# Shaping a Minibinder for the Chi Subunit of DNA Polymerase III

Exposed aromatic rings reward a partner that covers them, while charged side chains and backbone groups need compensation for any water they lose. This site on DNA polymerase III subunit chi, from a gammaproteobacterium, posed both problems at once, with tryptophan, phenylalanine and proline lying among acidic and basic residues.

No binder here was made or tested; all structures and binding effects are computed predictions.

Target sequence: MTRIDFYILASDDPRQRLVTACRIAEKAWRQGMRVFLHAPEQAQALDDLLWTFSSGSFVPHGLQDDEDAPEQPVLVGTGGEPGPEHADVLINLSDEIPPFFTRFRRLAEVLHRSPPVLEQGRARFRHYRERGYELHTHNL

Starting binder, 78 residues: GLPKSFIYKDKKTGKEVKVNSRYLKVFKKLAEALEKGITDEVTEEAVKVLDSSKKYAGLSKEDKIDIFKEFVEKYLKQ

A model of the two together, with the target as the first chain:
């Protein structure tokens, strides 16, 4: 059953939400996990940011639609469900519940402190809690 | 600019390994982070990068090292 981790930022800066997602992805990659970042409207920005988010940003990654996508340890989603090669860590940067999240060992929900993002995040938290998922909250 | 791919030929078997542009970009960033050239630390990081790929993880450590060093020699030491 998927474990769900909520990461709540101190700031309301949308860029910091993306940087935090990159750090989570890097940590998971270094632990040998295969990562899918679900951000259909921000996929290109995340692809670019994964090269630059820190001085040690050497994370190999690709876009979901790339020919070699199944080979990449970190994959940036462009809208659809990923292939079976990515089932360890899902990082949700959309405002909705990804319907395929139950295929993953972990789901990371990343929220900055703007009121709409927090309100939508609380709705997702209630959804997971009501269904009995293991939930953890990290205030960053 | 960087090539779209790099062809490495396994010295023992003669098989060709195609290294795609995403991994070559990682290699460039690793080599550029060390202004004094290739060190054992950078080489070990390049091995870890190839280890994380389903396509390249099965290569020997020697081949992974050679892939990185041959790429650096051919495209970055000029």
């Amino acid at each position: 059953m998927t474990r769900i981790d909520f990461y709540i930022l101190a700031s309301d800066d949308p860029r910091q939400r993306l940087v935090t997602a990159c750090r989570i992805a890097e940590k998971a990659w270094r632990q040998g996990m295969r990562v899918f970042l679900h951000a259909p409207e921000q996929a290109q920005a995340l692809d670019d940011l994964l090269w630059t988010f820190s001085s040690g940003s050497f994370v190999p990654h690709g876009l979901q639609d790339d020919e070699d996508a199944p080979e990449q340890p970190v994959l940036v989603g462009t809208g659809g469900e990923p292939g079976p090669e990515h089932a360890d860590v899902l990082i949700n940067l959309s405002d909705e519940i990804p319907p395929f999240f139950t295929r993953f060992r972990r789901l990371a929900e990343v929220l900055h402190r703007s009121p709409p993002v927090l309100e939508q995040g609380r709705a997702r938290f209630r959804h997971y809690r009501e269904r009995g998922y293991e939930l953890h909250t990290h205030n960053l | 600019g960087l090539p779209k791919s790099f062809i490495y030929k396994d010295k023992k078997t003669g098989k060709e390994v195609k290294v795609n542009s995403r991994y070559l970009k990682v290699f460039k960033k690793l080599a550029e982070a060390l202004e004094k050239g290739i060190t054992d630390e950078v080489t070990e990081e390049a091995v870890k990068v190839l280890d994380s790929s389903k396509k390249y993880a099965g290569l020997s450590k020697e081949d992974k090292i050679d892939i990185f060093k041959e790429f650096v020699e051919k495209y970055l030491k000029q």

The binder approached mainly through two helices, helped by a strand and a loop. Each mutant was built on the current lead, the best design up to that point, and compared with it. Substitutions always refer to the binder.

## Helix 1 and the loop after helix 2

The Lys29Met and Lys54Asn mutant was predicted to bind the target worse. Binder Lys29 had lain against target Trp51 and Phe58 while hydrogen bonding to the Trp51 backbone, a bond methionine cannot donate. Binder Lys54 had touched target Glu85. The mutant could not be placed reliably, so its contacts were unknown, and either change could have been responsible.

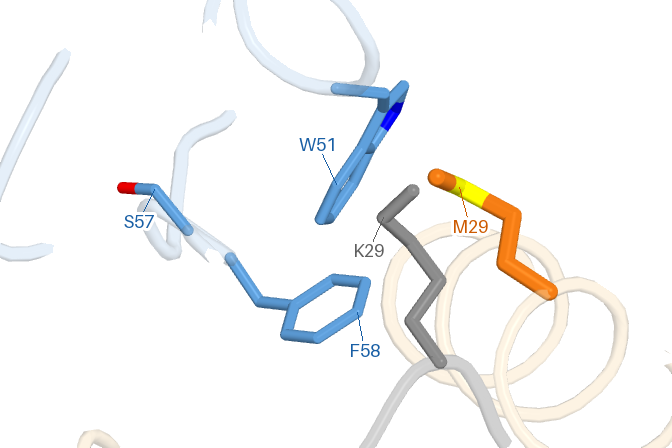
Lys29Met near target Trp51, Ser57 and Phe58, with the old side chain gray, the new one orange and target residues blue. Here and below, any dashes link polar atoms that lie close in one sampled model; a bond that most other predictions lack is treated as absent in the text.

Predicted binding with Lys25Leu and Leu30Tyr worsened. Binder Lys25 had rested on target Trp51, and binder Leu30 on target Phe58. Leucine lacks lysine's reach and charge, and tyrosine needs more room than leucine, but no dependable complex emerged to show which mattered.

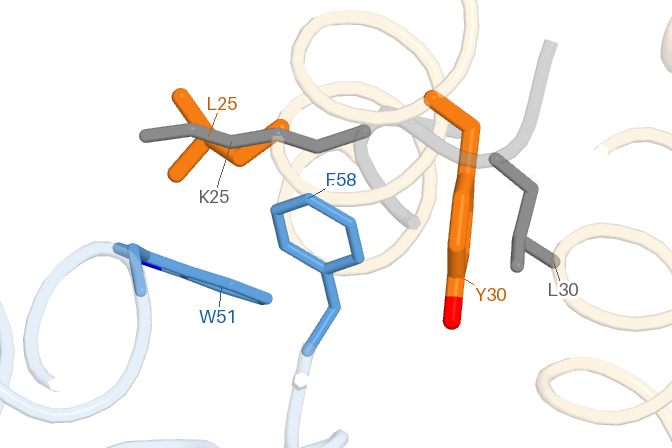
Leu30Tyr and Lys25Leu with target Trp51 and Phe58.

Applied alone, Lys55Ser was predicted to be detrimental to binding. This loop lysine had leaned against target Glu71. The mutant's position was uncertain, but serine probably gave up both the reach and the positive charge that suited an acidic neighbor.

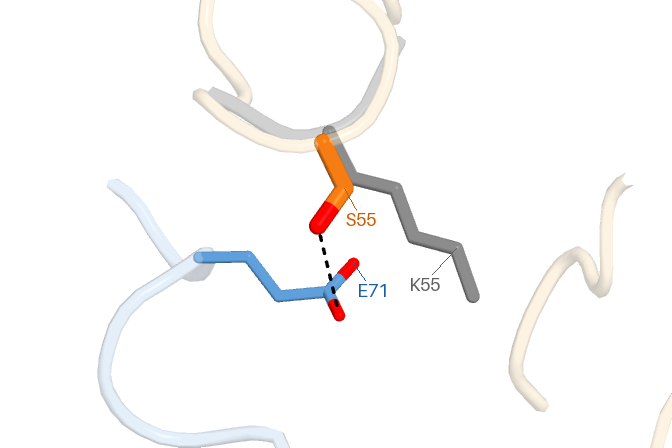
Lys55Ser beside target Glu71.

## The acidic patch and the tryptophans

In the Arg22Glu mutant, modelled recognition of the target was poorer than in the current lead. Binder Arg22 had formed salt bridges with target Asp47 and Asp66, hydrogen bonded to the His61 backbone and lain along His61 and Gly62. No credible arrangement was found for the mutant, plausibly because glutamate brought a negative charge to aspartates that had been paired with a positive one.

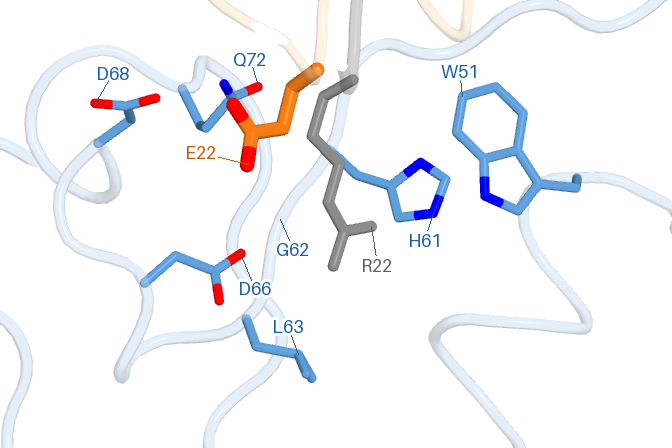
Arg22Glu among target residues including His61, Gly62, Asp66 and Asp68.

Computationally, the binder carrying Asn20Arg and Ser52Ile bound less favorably than the current lead. Binder Asn20 had hydrogen bonded to target Asp68, while binder Ser52 had hydrogen bonded to target Trp29 and nestled against it and Pro73. Arginine might seem a natural partner for Asp68, but isoleucine removed a hydroxyl and added bulk. The unresolved complex left their effects inseparable.

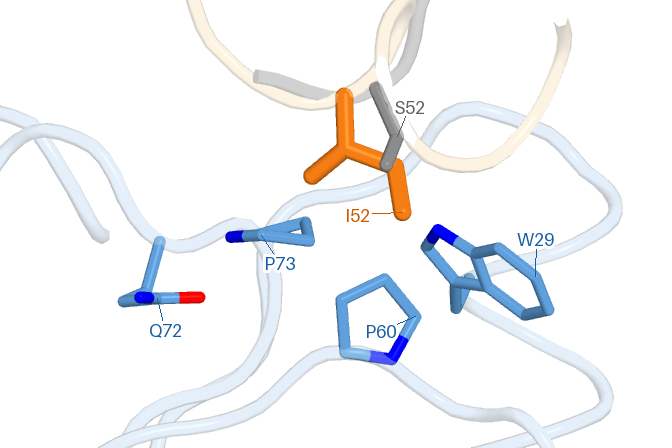
Ser52Ile, overlaid on the earlier design's pose, with target Trp29, Pro60, Gln72 and Pro73.

The Lys29Leu mutant was expected to bind the target worse. It had no trustworthy placement, but this time the lysine was changed alone. Leucine could in principle cover target Trp51 and Phe58, so the decline suggested that lysine's length or its bond to the backbone mattered.

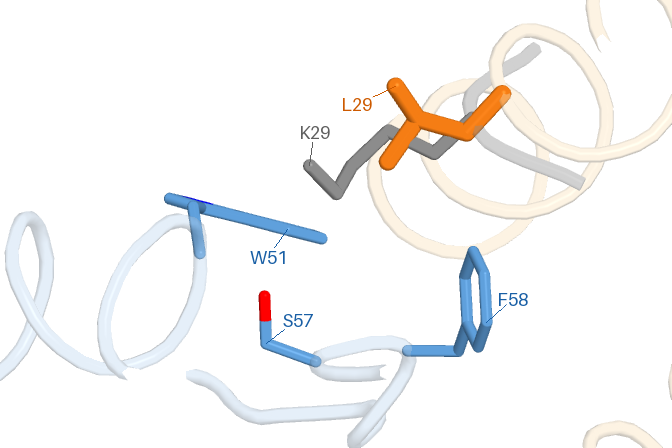
Lys29Leu, overlaid on the earlier design's pose, with target Trp51, Ser57 and Phe58.

With Val49Tyr and Lys54Trp, computed binding fell. Binder Val49 had fitted against target Trp29 and Pro60, where tyrosine may have been too large. Tryptophan also removed the binder's positive charge near target Glu85. Without a settled structure, both explanations remained open.

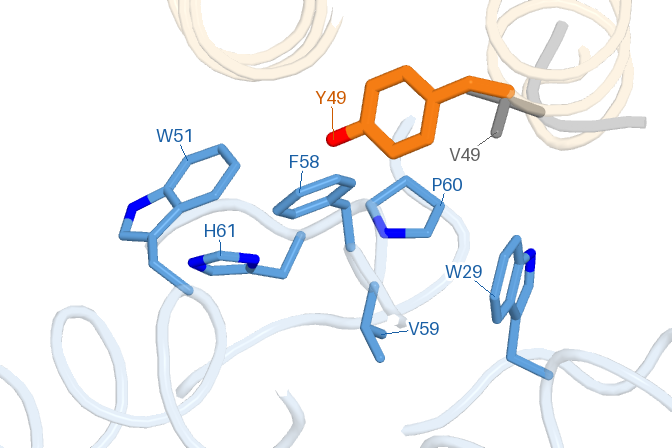
Val49Tyr with target residues including Trp29, Phe58 and Pro60.

## Helix 1 along Trp51, Phe58 and Pro60

Applied to this binder, Tyr23Phe was predicted to be beneficial for binding. Tyrosine had lain against target Pro60 and Gln72 and hydrogen bonded to the latter. Phenylalanine kept the ring contacts without that bond, suggesting that the hydroxyl had not repaid the cost of taking it out of water. Elsewhere, binder Glu45 came to touch target Phe58, and binder Lys29 stopped resting on the Trp51 side chain. This mutant became the current lead.

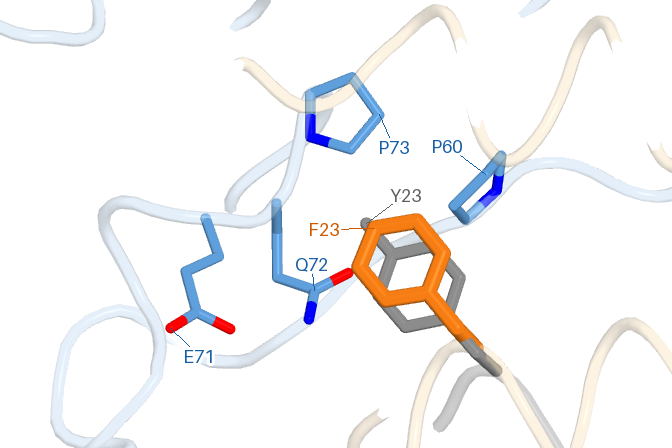
Tyr23Phe with target Pro60, Glu71, Gln72 and Pro73.

In the Lys25Arg and Ser52Glu mutant, predicted recognition was far poorer than in the current lead. Arginine preserved the binder's charge beside target Trp51. Glutamate was the more drastic change, replacing a small serine that touched target Trp29 and Pro73, hydrogen bonded to Trp29 and now also bonded through its backbone to target Arg34. Crowding there was plausible but unconfirmed, since the changes came together and gave no clear binding mode.

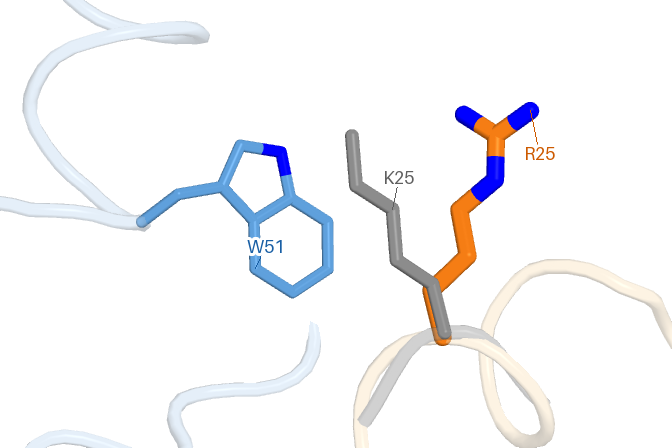
Lys25Arg, overlaid on the earlier design's pose, beside target Trp51.

Computationally, the binder carrying Lys29Leu, now alongside Phe23, compared very unfavorably with the current lead. In that lead, the lysine had touched target Phe58 and hydrogen bonded to the backbones of Trp51 and Ser57. The mutant again lacked a reliable placement. Like methionine, leucine had no amino group to offer those backbone oxygens, a likely reason for the loss.

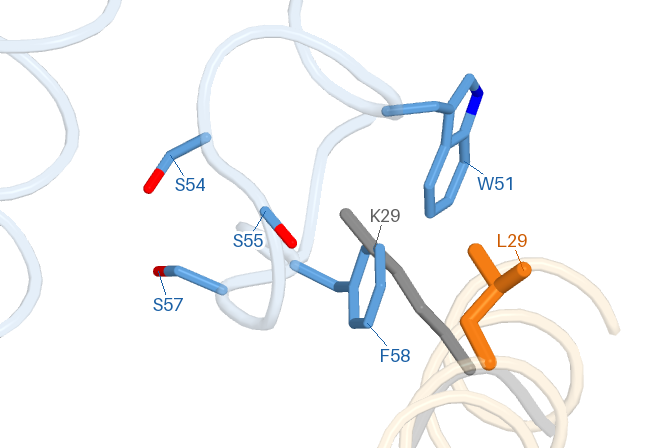
Lys29Leu with target Trp51, Ser54, Ser55, Ser57 and Phe58.

The Val26Trp and Ala33Ile mutant was predicted to bind far worse. Binder Val26 had sat among target Trp51, Phe58 and Pro60, whereas binder Ala33 had only grazed Phe58. Both replacements were larger and may have held the helix away from the surface, though no convincing complex was available to check.

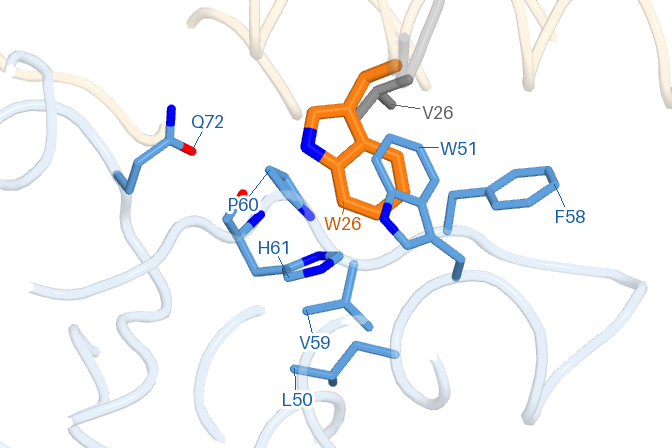
Val26Trp among target residues including Trp51, Phe58 and Pro60.

Modelled binding with Arg22Tyr and Ser52Tyr worsened sharply. One tyrosine removed the charge that had paired with target Asp47 and Asp66; the other put a large ring where serine had fitted beside target Trp29 and Pro73. Either could explain the result, and the mutant's contacts could not be determined.

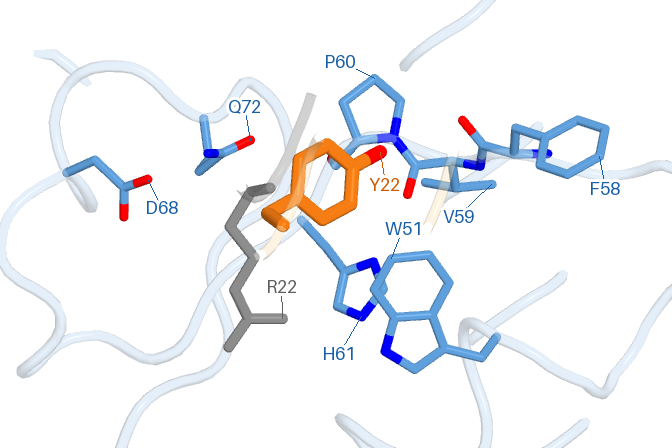
Arg22Tyr with target residues including Trp51, His61, Asp68 and Gln72.

On its own, Val26Phe was predicted to be highly detrimental to binding. Although the mutant's orientation was unresolved, this result isolated position 26. Phenylalanine and tryptophan are both hydrophobic, like valine, so the likeliest problem was size: the space among target Trp51, Phe58 and Pro60 seemed to suit a compact side chain.

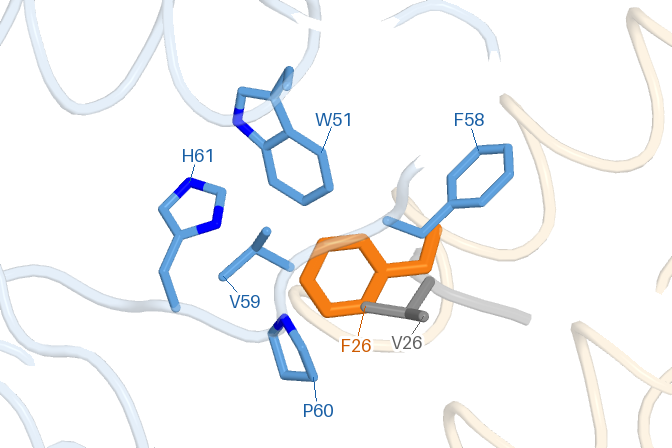
Val26Phe with target Trp51, Phe58, Val59, Pro60 and His61.

## Strand 2 and helix 2

In the Asn20Phe and Lys48Phe mutant, computed recognition was greatly improved over the current lead. Binder Asn20 had hydrogen bonded to target Asp68 and Glu71; phenylalanine gave up those bonds but stayed against Asp68. Binder Lys48 had sat close to the like charge of target Arg30, and its replacement lay against both Arg30 and target Trp29. Exchanging repulsion for an aromatic contact was an attractive explanation, but neither substitution was tried alone.

The surroundings also shifted. Binder Phe23 and Ser53 came to rest on target Glu71, and Ser53 traded a hydrogen bond to that residue's backbone for one to its side chain. Binder Lys55 lost a salt bridge it had been making with Glu71, and binder Ser52 no longer pressed against target Trp29, though their hydrogen bond remained. Both substitutions were carried forward in the new current lead.

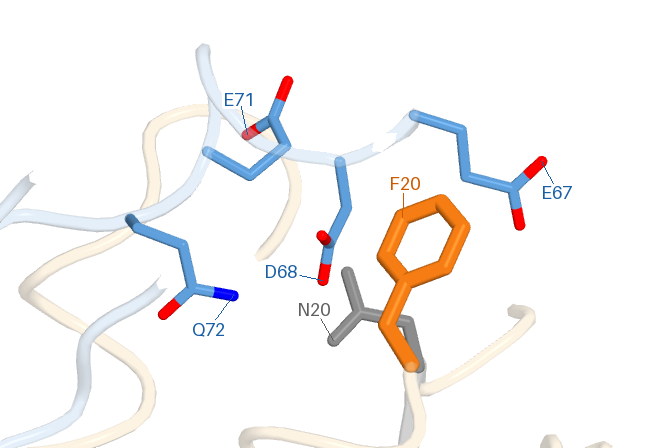
Asn20Phe with target Glu67, Asp68, Glu71 and Gln72.

## Around Phe58, Glu71 and Trp29

Computationally, the binder carrying Lys25Met and Leu30Lys bound much less favorably than the current lead. Methionine still covered target Trp51. The new lysine kept contact with target Phe58 and added hydrogen bonds to the backbones of Ser54, Ser55 and Ser57, while binder Lys18 gained a salt bridge to target Glu67. However, binder Arg22 lost its salt bridge to target Asp66 and its contact with Gln72, and binder Phe23 left target Pro60. The new bonds may have come at the expense of more valuable contacts, though neither substitution could be singled out.

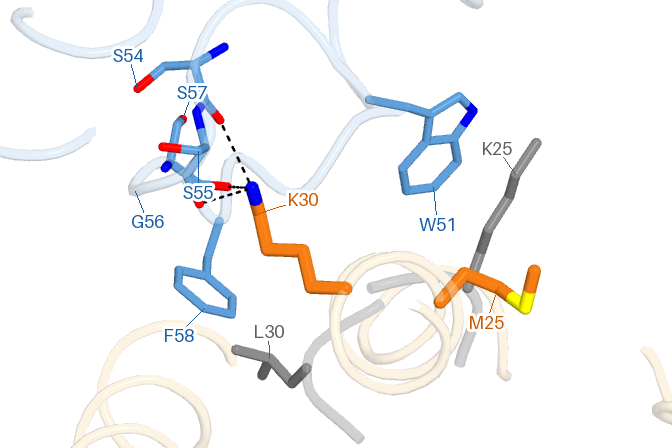
Leu30Lys and Lys25Met, with the old binder overlaid on the new pose, near target Trp51, Ser54, Ser55, Ser57 and Phe58.

The Leu30Asp and Ser53Arg mutant was expected to bind far worse. Aspartate put a charge where leucine had covered target Phe58, and arginine replaced the small serine bonded to target Glu71. The former looked chemically less suitable, but the mutant had no dependable placement to support that guess.

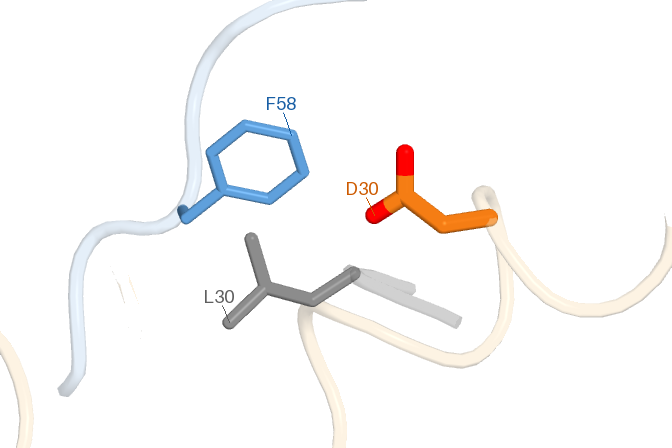
Leu30Asp, overlaid on the earlier design's pose, beside target Phe58.

Predicted binding with Ser52Phe dropped steeply. Serine had hydrogen bonded to target Trp29, touched Pro73 and bonded through its backbone to Arg34. No clear complex formed in the prediction, but this substitution stood alone. Together with the isoleucine, glutamate and tyrosine mutants, it suggested that this spot had little room for anything larger than serine.

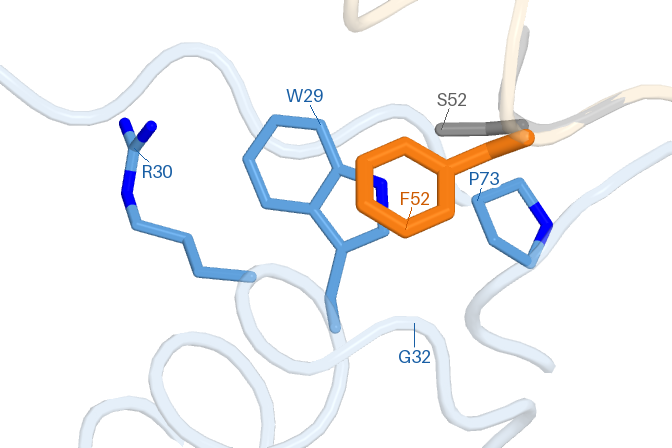
Ser52Phe, overlaid on the earlier design's pose, with target Trp29, Arg30, Gly32 and Pro73.

Applied together, Arg22Tyr and Ala33Val were predicted to be strongly detrimental to binding. Binder Ala33 now sat against target Phe58, so valine may have crowded it, while tyrosine again gave up the salt bridges to target Asp47 and Asp66. The mutant's geometry was uncertain and the effects inseparable, although every mutant lacking Arg22 had declined.

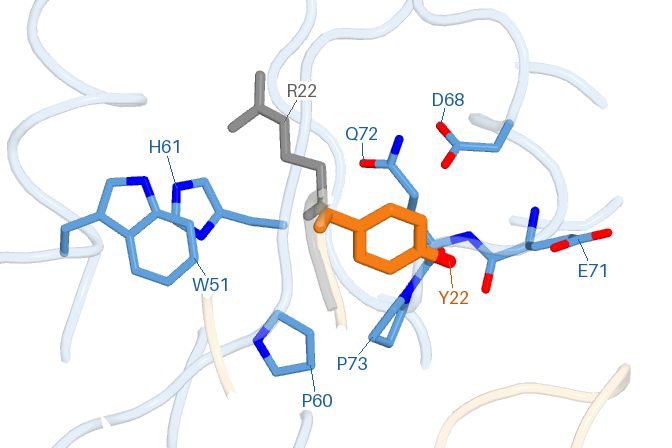
Arg22Tyr with target residues including Pro60, His61, Asp68 and Gln72.

## What the chi surface asks of a binder

The best design overall carried Tyr23Phe, Asn20Phe and Lys48Phe. It was predicted to bind far better than the starting binder, with a confidently modelled interface.

Final binder: GLPKSFIYKDKKTGKEVKVFSRFLKVFKKLAEALEKGITDEVTEEAVFVLDSSKKYAGLSKEDKIDIFKEFVEKYLKQ

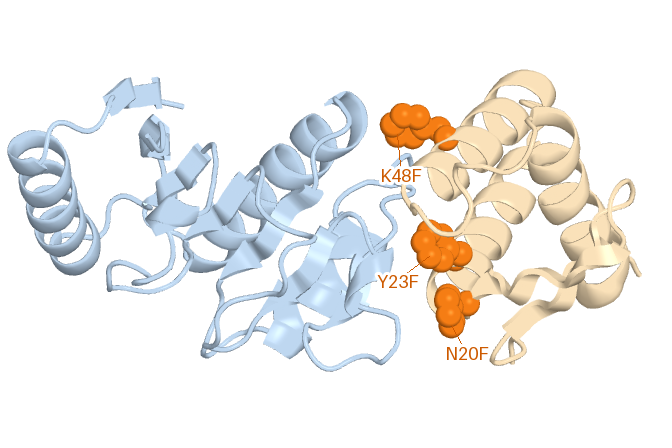
The final complex, with the target pale blue, the binder pale orange and side chains that differ from the start as orange spheres.

The predictions favored positive side chains at two places on helix 1: Arg22, paired with target Asp47 and Asp66, and Lys29, reaching the backbones of target Trp51, Ser54 and Ser57. They also favored a compact Val26 among the target's rings, a small Ser52 beside target Trp29, and a lysine at 55 near target Glu71. Binder Lys25, Leu30, Ala33, Val49 and Ser53 filled out the interface, but were only changed in pairs, so their requirements were less certain. Binder Glu45, never varied, formed a salt bridge with target Arg30.

Phenylalanine was favored at 23, over target Pro60, and jointly at 20 and 48, against target Asp68 and the Trp29 and Arg30 surface. The predictions argued against reversing the charge at 22, making 29 purely hydrophobic, or forcing large rings into 26 and 52.